Designing a minibinder against actinohivin

The target is actinohivin, from Streptomycetaceae.

Target sequence: MAAGAVIALTALMATPVTASASAQGKTLVQMATYRCLDSNGSGQVYTLPCNGGPYQRWATTGDGGLRNEATGRCLDSNGAGQVYTLPCNNGSYQKWTAVAHTLRNAATRNCLDARTAGGVYAPSCNGGNYQQWSPFG

Starting minibinder sequence: MIKMKVKVRVKKENTKEFAKAYFKLVEKYGLEDFLSDLIVVNVNGGLEQEIIFEFDDEKDKEAEKNFKKYAKELKKIAKKLNQ

Every structure and outcome here is a computed prediction, with no measured affinity behind it.

We begin with L38→A in the binder's second strand and L47→W in its third. Predicted affinity is far lower than for the starting design, our first reference. There, L38 makes a backbone hydrogen bond with target T27 and rests against it, while L47 contacts target N51. The variant cannot be placed reliably, so lost packing from alanine and crowding from tryptophan both remain possible causes.

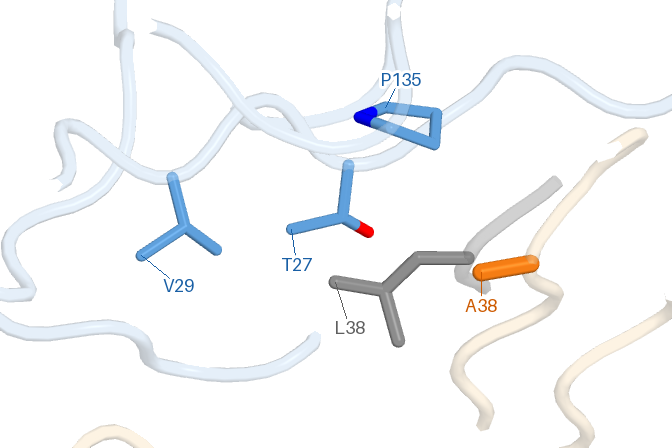
L38→A laid onto the earlier pose near target T27, V29 and P135, with the old side chain gray, the new one orange and target residues blue. In every panel, a dashed line is a polar contact in that particular model; the description keeps to bonds found in a majority of the models.

N42→E, in the second strand, is predicted to be severely damaging. Binder N42 lies against target G52, and their backbones share a hydrogen bond. With glutamate, no dependable binding mode emerges. Glycine allows a close approach, and a longer, charged side chain may fit that space poorly.

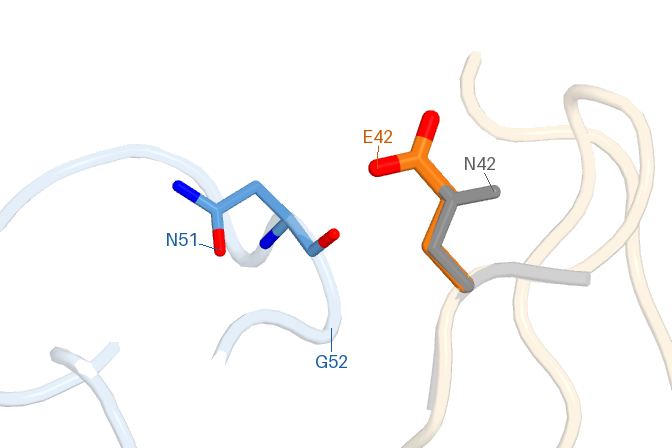
N42→E laid onto the earlier pose beside target N51 and G52.

With L38→H alone, predicted affinity is higher. Histidine keeps the backbone hydrogen bond to target T27, but its packing partner is target P135 instead of T27. A flat ring can sit well against proline, which may contribute. This variant becomes the reference.

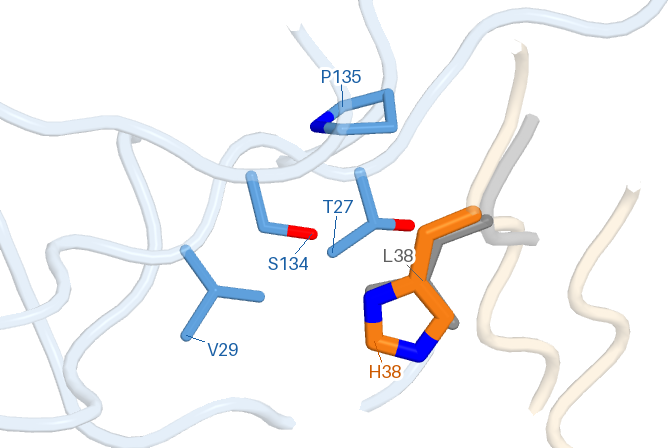
L38→H among target T27, V29, S134 and P135.

Combining D33→E with N42→H gives a much lower predicted affinity. Binder D33 is a loop residue with no lasting target contact, whereas N42 holds target G52, and the variant's placement is uncertain. Suspicion falls on position 42, where both replacements are larger than asparagine, though the histidine is not tested alone.

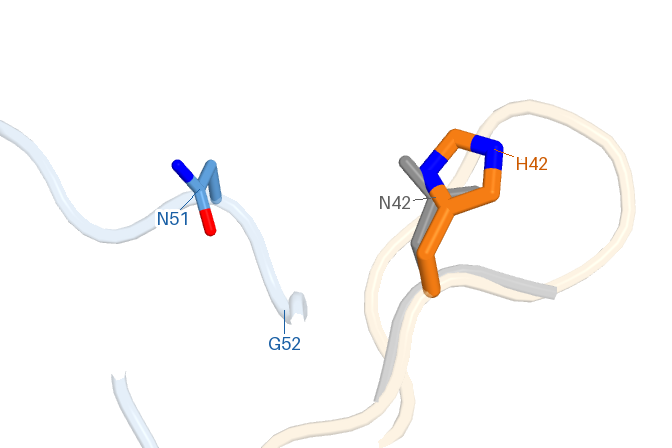
N42→H laid onto the earlier pose beside target N51 and G52.

Two mutations in the first helix, A19→K and Y22→L, are predicted to be highly damaging together. In the reference, binder A19 nestles against target Y34, and binder Y22 hydrogen bonds to target S134. Lysine needs far more room than alanine, and leucine has no hydroxyl to offer. Either could explain why no convincing complex forms.

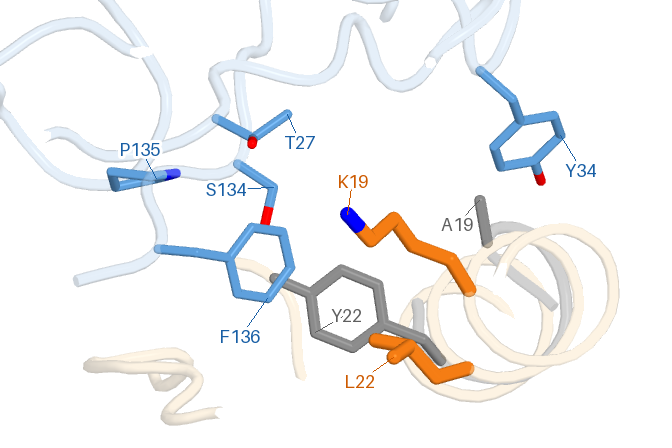
A19→K and Y22→L with target T27, Y34, S134, P135 and F136.

Next, D33→E is paired with the reversion H38→L, and predicted affinity is lower. Position 33 still makes no stable contact. Leucine keeps the backbone bond to target T27 and touches both T27 and P135, while binder K12 loses target N51. The result agrees with a preference for histidine, but since leucine also reaches P135, that contact alone cannot explain it.

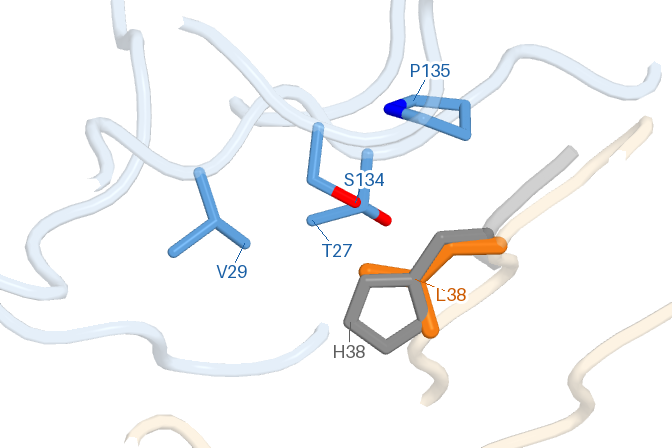
H38→L among target T27, V29, S134 and P135.

Predicted affinity also falls with K20→R in the first helix and I39→H in the second strand. Binder K20 lies along target Y34, and I39 against target Q24. Afterward, arginine has no consistent partner, histidine only grazes target T27, and the binder sits differently. Keeping the positive charge at position 20 does not preserve its contact here, although either mutation could have moved the binder.

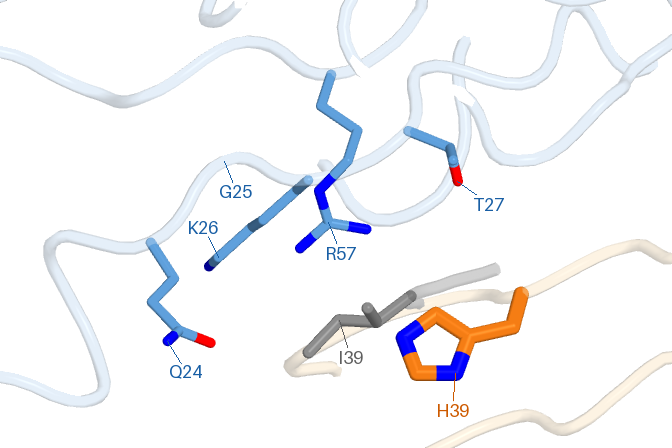
I39→H with target Q24, G25, K26, T27 and R57.

The pair K16→Y and L35→R is predicted to be very damaging. Binder K16, in the first helix, contacts target Y34, and the loop residue L35 covers target P135. The variant has no trustworthy pose. Putting a charge against nonpolar proline is a plausible cost, but so is putting a rigid ring where a flexible lysine was.

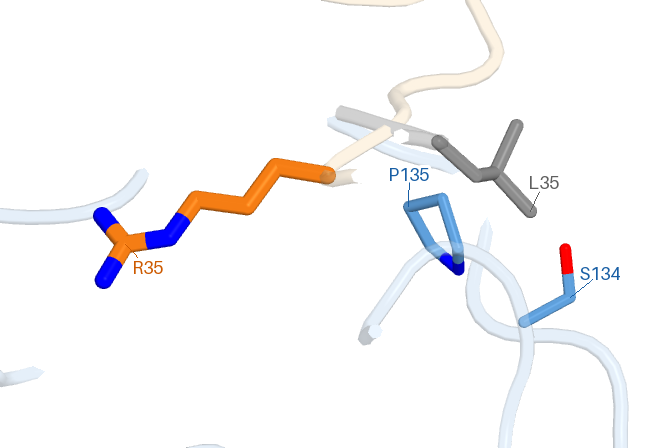
L35→R laid onto the earlier pose near target S134 and P135.

E32→S in a loop, with K75→E in the second helix, is predicted to be advantageous. Serine brushes target H101, as glutamate did, and also G137. Position 75, previously without a stable partner, now skims target I7, while binder D37 loses its packing against target K26. These small changes do not explain the gain. Both mutations pass into the new reference.

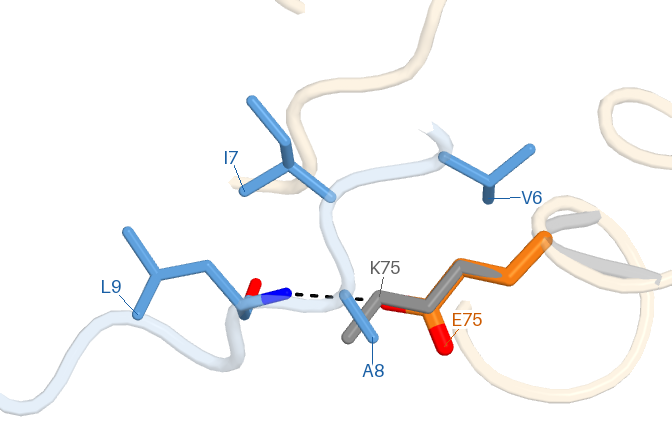
K75→E near target V6, I7, A8 and L9, with the old binder laid onto the new pose.

For V40→Y in the second strand and N82→Q in the second helix, predicted affinity drops sharply. Binder V40 fits against target T27 and G52, with backbone hydrogen bonds to T27 and R57, while N82 only brushes target G4 and A5. The variant finds no reliable position. Tyrosine crowding the valine's site seems the likelier cause, though it is not isolated.

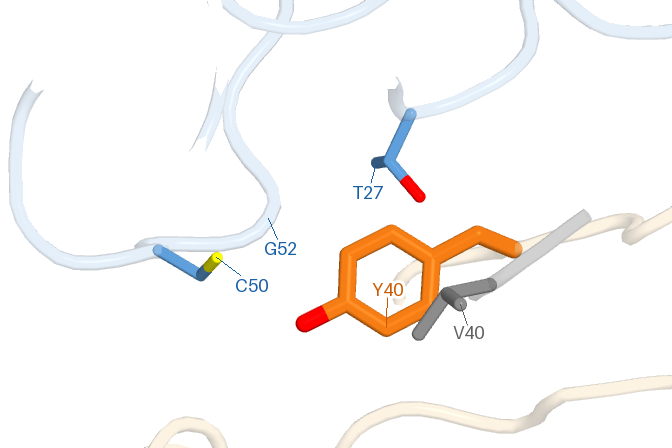
V40→Y with target T27, C50 and G52.

V41→I and L47→F, in neighboring strands, are predicted to be strongly damaging. Binder V41 has only glancing contact with target Q24, G52 and R57, and L47 leans on target N51. Again the complex is poorly defined. Both variants with an aromatic ring at position 47 fare badly, suggesting limited room, but each carries another mutation.

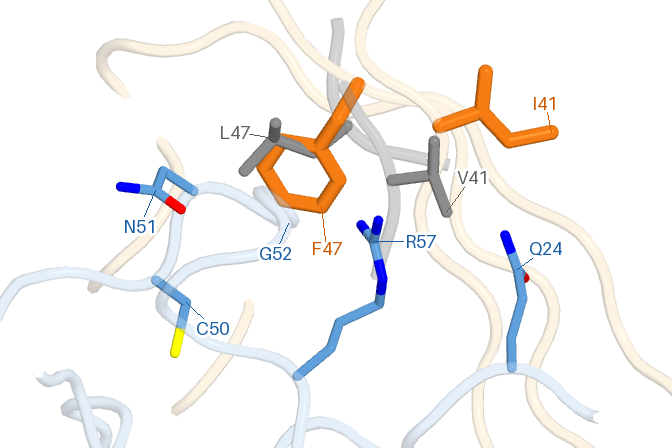
L47→F and V41→I with target Q24, C50, N51, G52 and R57.

With T15→F in the first helix and V41→R in the second strand, predicted affinity rises. Where threonine hardly reaches target C50, phenylalanine settles against both V29 and C50, a good nonpolar match. Arginine replaces valine's faint contacts with a hydrogen bond to target Q24. These gains seem to outweigh the packing lost between binder K12 and target N51 and between binder Y22 and target S134. Neither mutation can take sole credit, and both enter the reference.

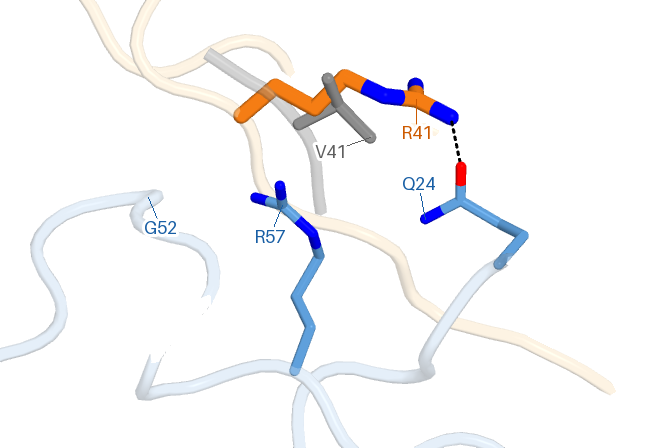
V41→R with target Q24, G52 and R57.

I2→K, in the first strand, is predicted to be tolerated, leaving affinity about the same. Neither side chain holds a steady contact with the target, which may be why the added charge matters little, even though the pose shifts. The reference keeps I2.

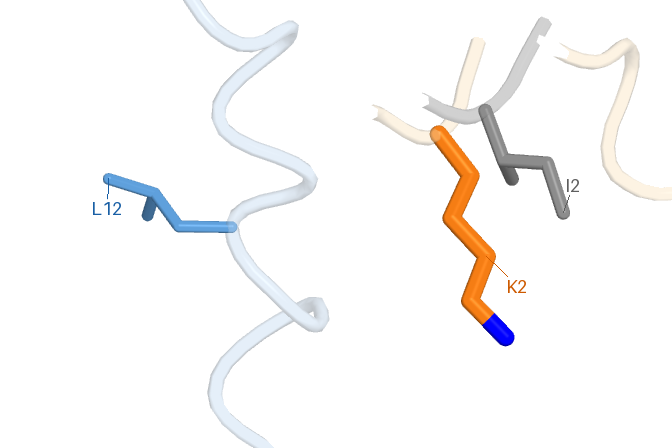
I2→K near target L12.

When K7→E in the first strand accompanies H38→V, predicted affinity is far lower. Valine retains the backbone bond to target T27 and the contact with P135. Position 7 goes from grazing target I7 to a backbone bond with A8, binder M1 and K3 form backbone bonds with target A14 and L12, and binder D37 regains its packing on target K26. However, the hydrogen bonds from binder Y22 to target S134 and from binder R41 to target Q24 disappear. Those losses may matter more than the added strand pairing.

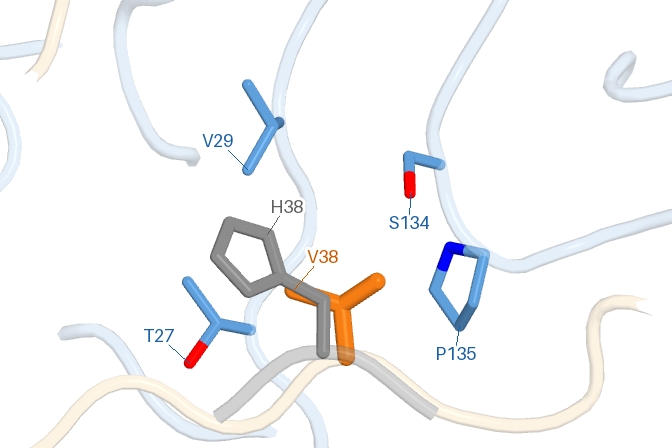
H38→V among target T27, V29, S134 and P135.

I2→F together with D37→Q, in the second strand, is predicted to be severely damaging. Phenylalanine gains only a light touch on target T10. Neutral glutamine gives up the salt bridge between binder D37 and target K26 and merely skims Q24. The pose shifts: binder Y22 and F23 meet target F136, but binder L35 and H38 leave target P135, and binder S36 loses its backbone bond to K26. The missing charge pair is a likely contributor.

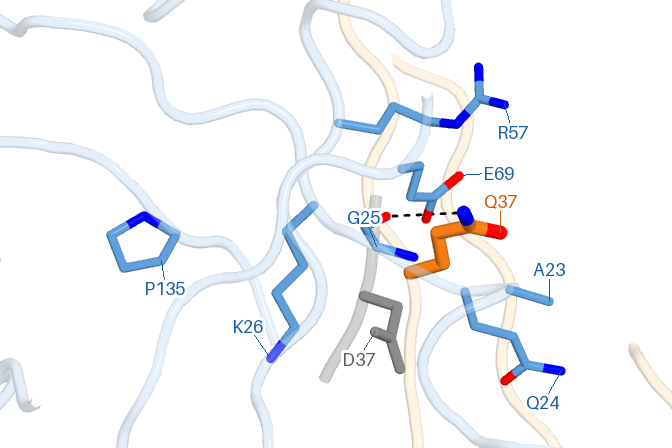
D37→Q with target A23, Q24, G25, K26, R57, E69 and P135.

D37→E on its own also leaves predicted affinity much lower. Glutamate still touches target K26, but the salt bridge is gone and the binder shifts. The charge is unchanged, so we can infer that aspartate's shorter reach matters, which fits the glutamine result too.

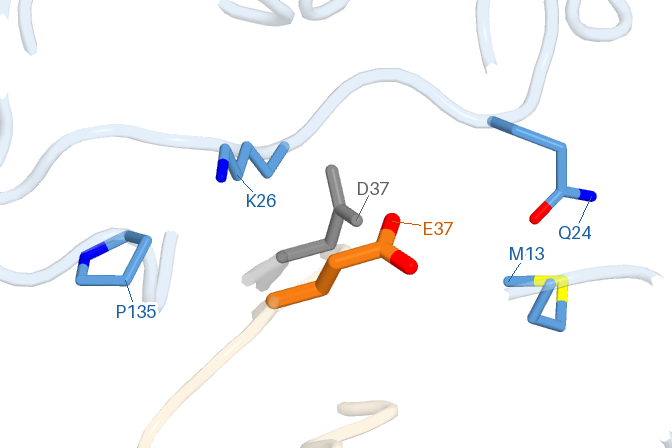
D37→E with target M13, Q24, K26 and P135.

The best design overall carries T15→F, E32→S, L38→H, V41→R and K75→E. Its predicted affinity is far higher than at the start, and its interface is modelled with confidence.

Final sequence: MIKMKVKVRVKKENFKEFAKAYFKLVEKYGLSDFLSDHIVRNVNGGLEQEIIFEFDDEKDKEAEKNFKKYAKELEKIAKKLNQ

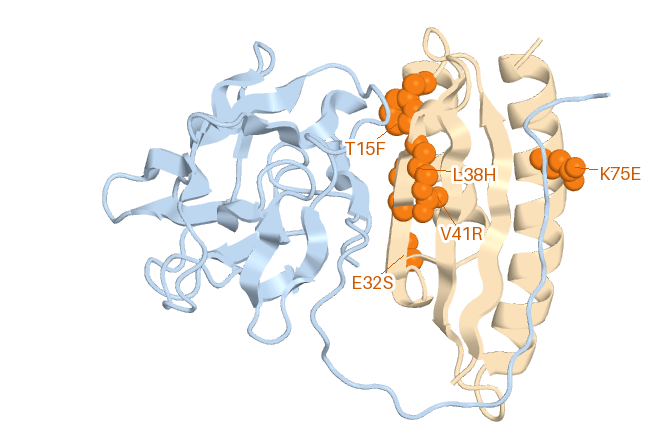
The final complex, with the target pale blue, the binder pale orange and side chains that differ from the start as orange spheres.

So what does this target want? The predictions favor a binder whose second strand makes backbone hydrogen bonds from positions 36, 38, 40 and 42 to target K26, T27, R57 and G52. Along that strand, they favor aspartate at 37 for the salt bridge to K26, histidine at 38 beside P135, and a compact asparagine at 42. Nonpolar I39 against Q24, small V40 against T27 and G52, and a long hydrogen bond donor at 41 reaching Q24 complete the strand, though these are tested only in pairs.

The first helix supplies the other main surface. The favored design has F15 against target V29 and C50, a small A19 with K16 and K20 against Y34, and Y22 hydrogen bonding to S134. Binder F23, never mutated, spans target V29, M31, Y34 and S134. Around the edges, binder L35 and L47 cover target P135 and N51, and binder R9 and F67 reach target G4 and L9.

The predictions argue most directly against glutamate at binder positions 37 and 42. With less certainty, they discourage bulk at 19, 40 and 47, charge at 35, and losing the hydroxyl at 22. Even a conservative swap can be costly here, and extra contacts at the edges do not necessarily make up for disturbing the central ones.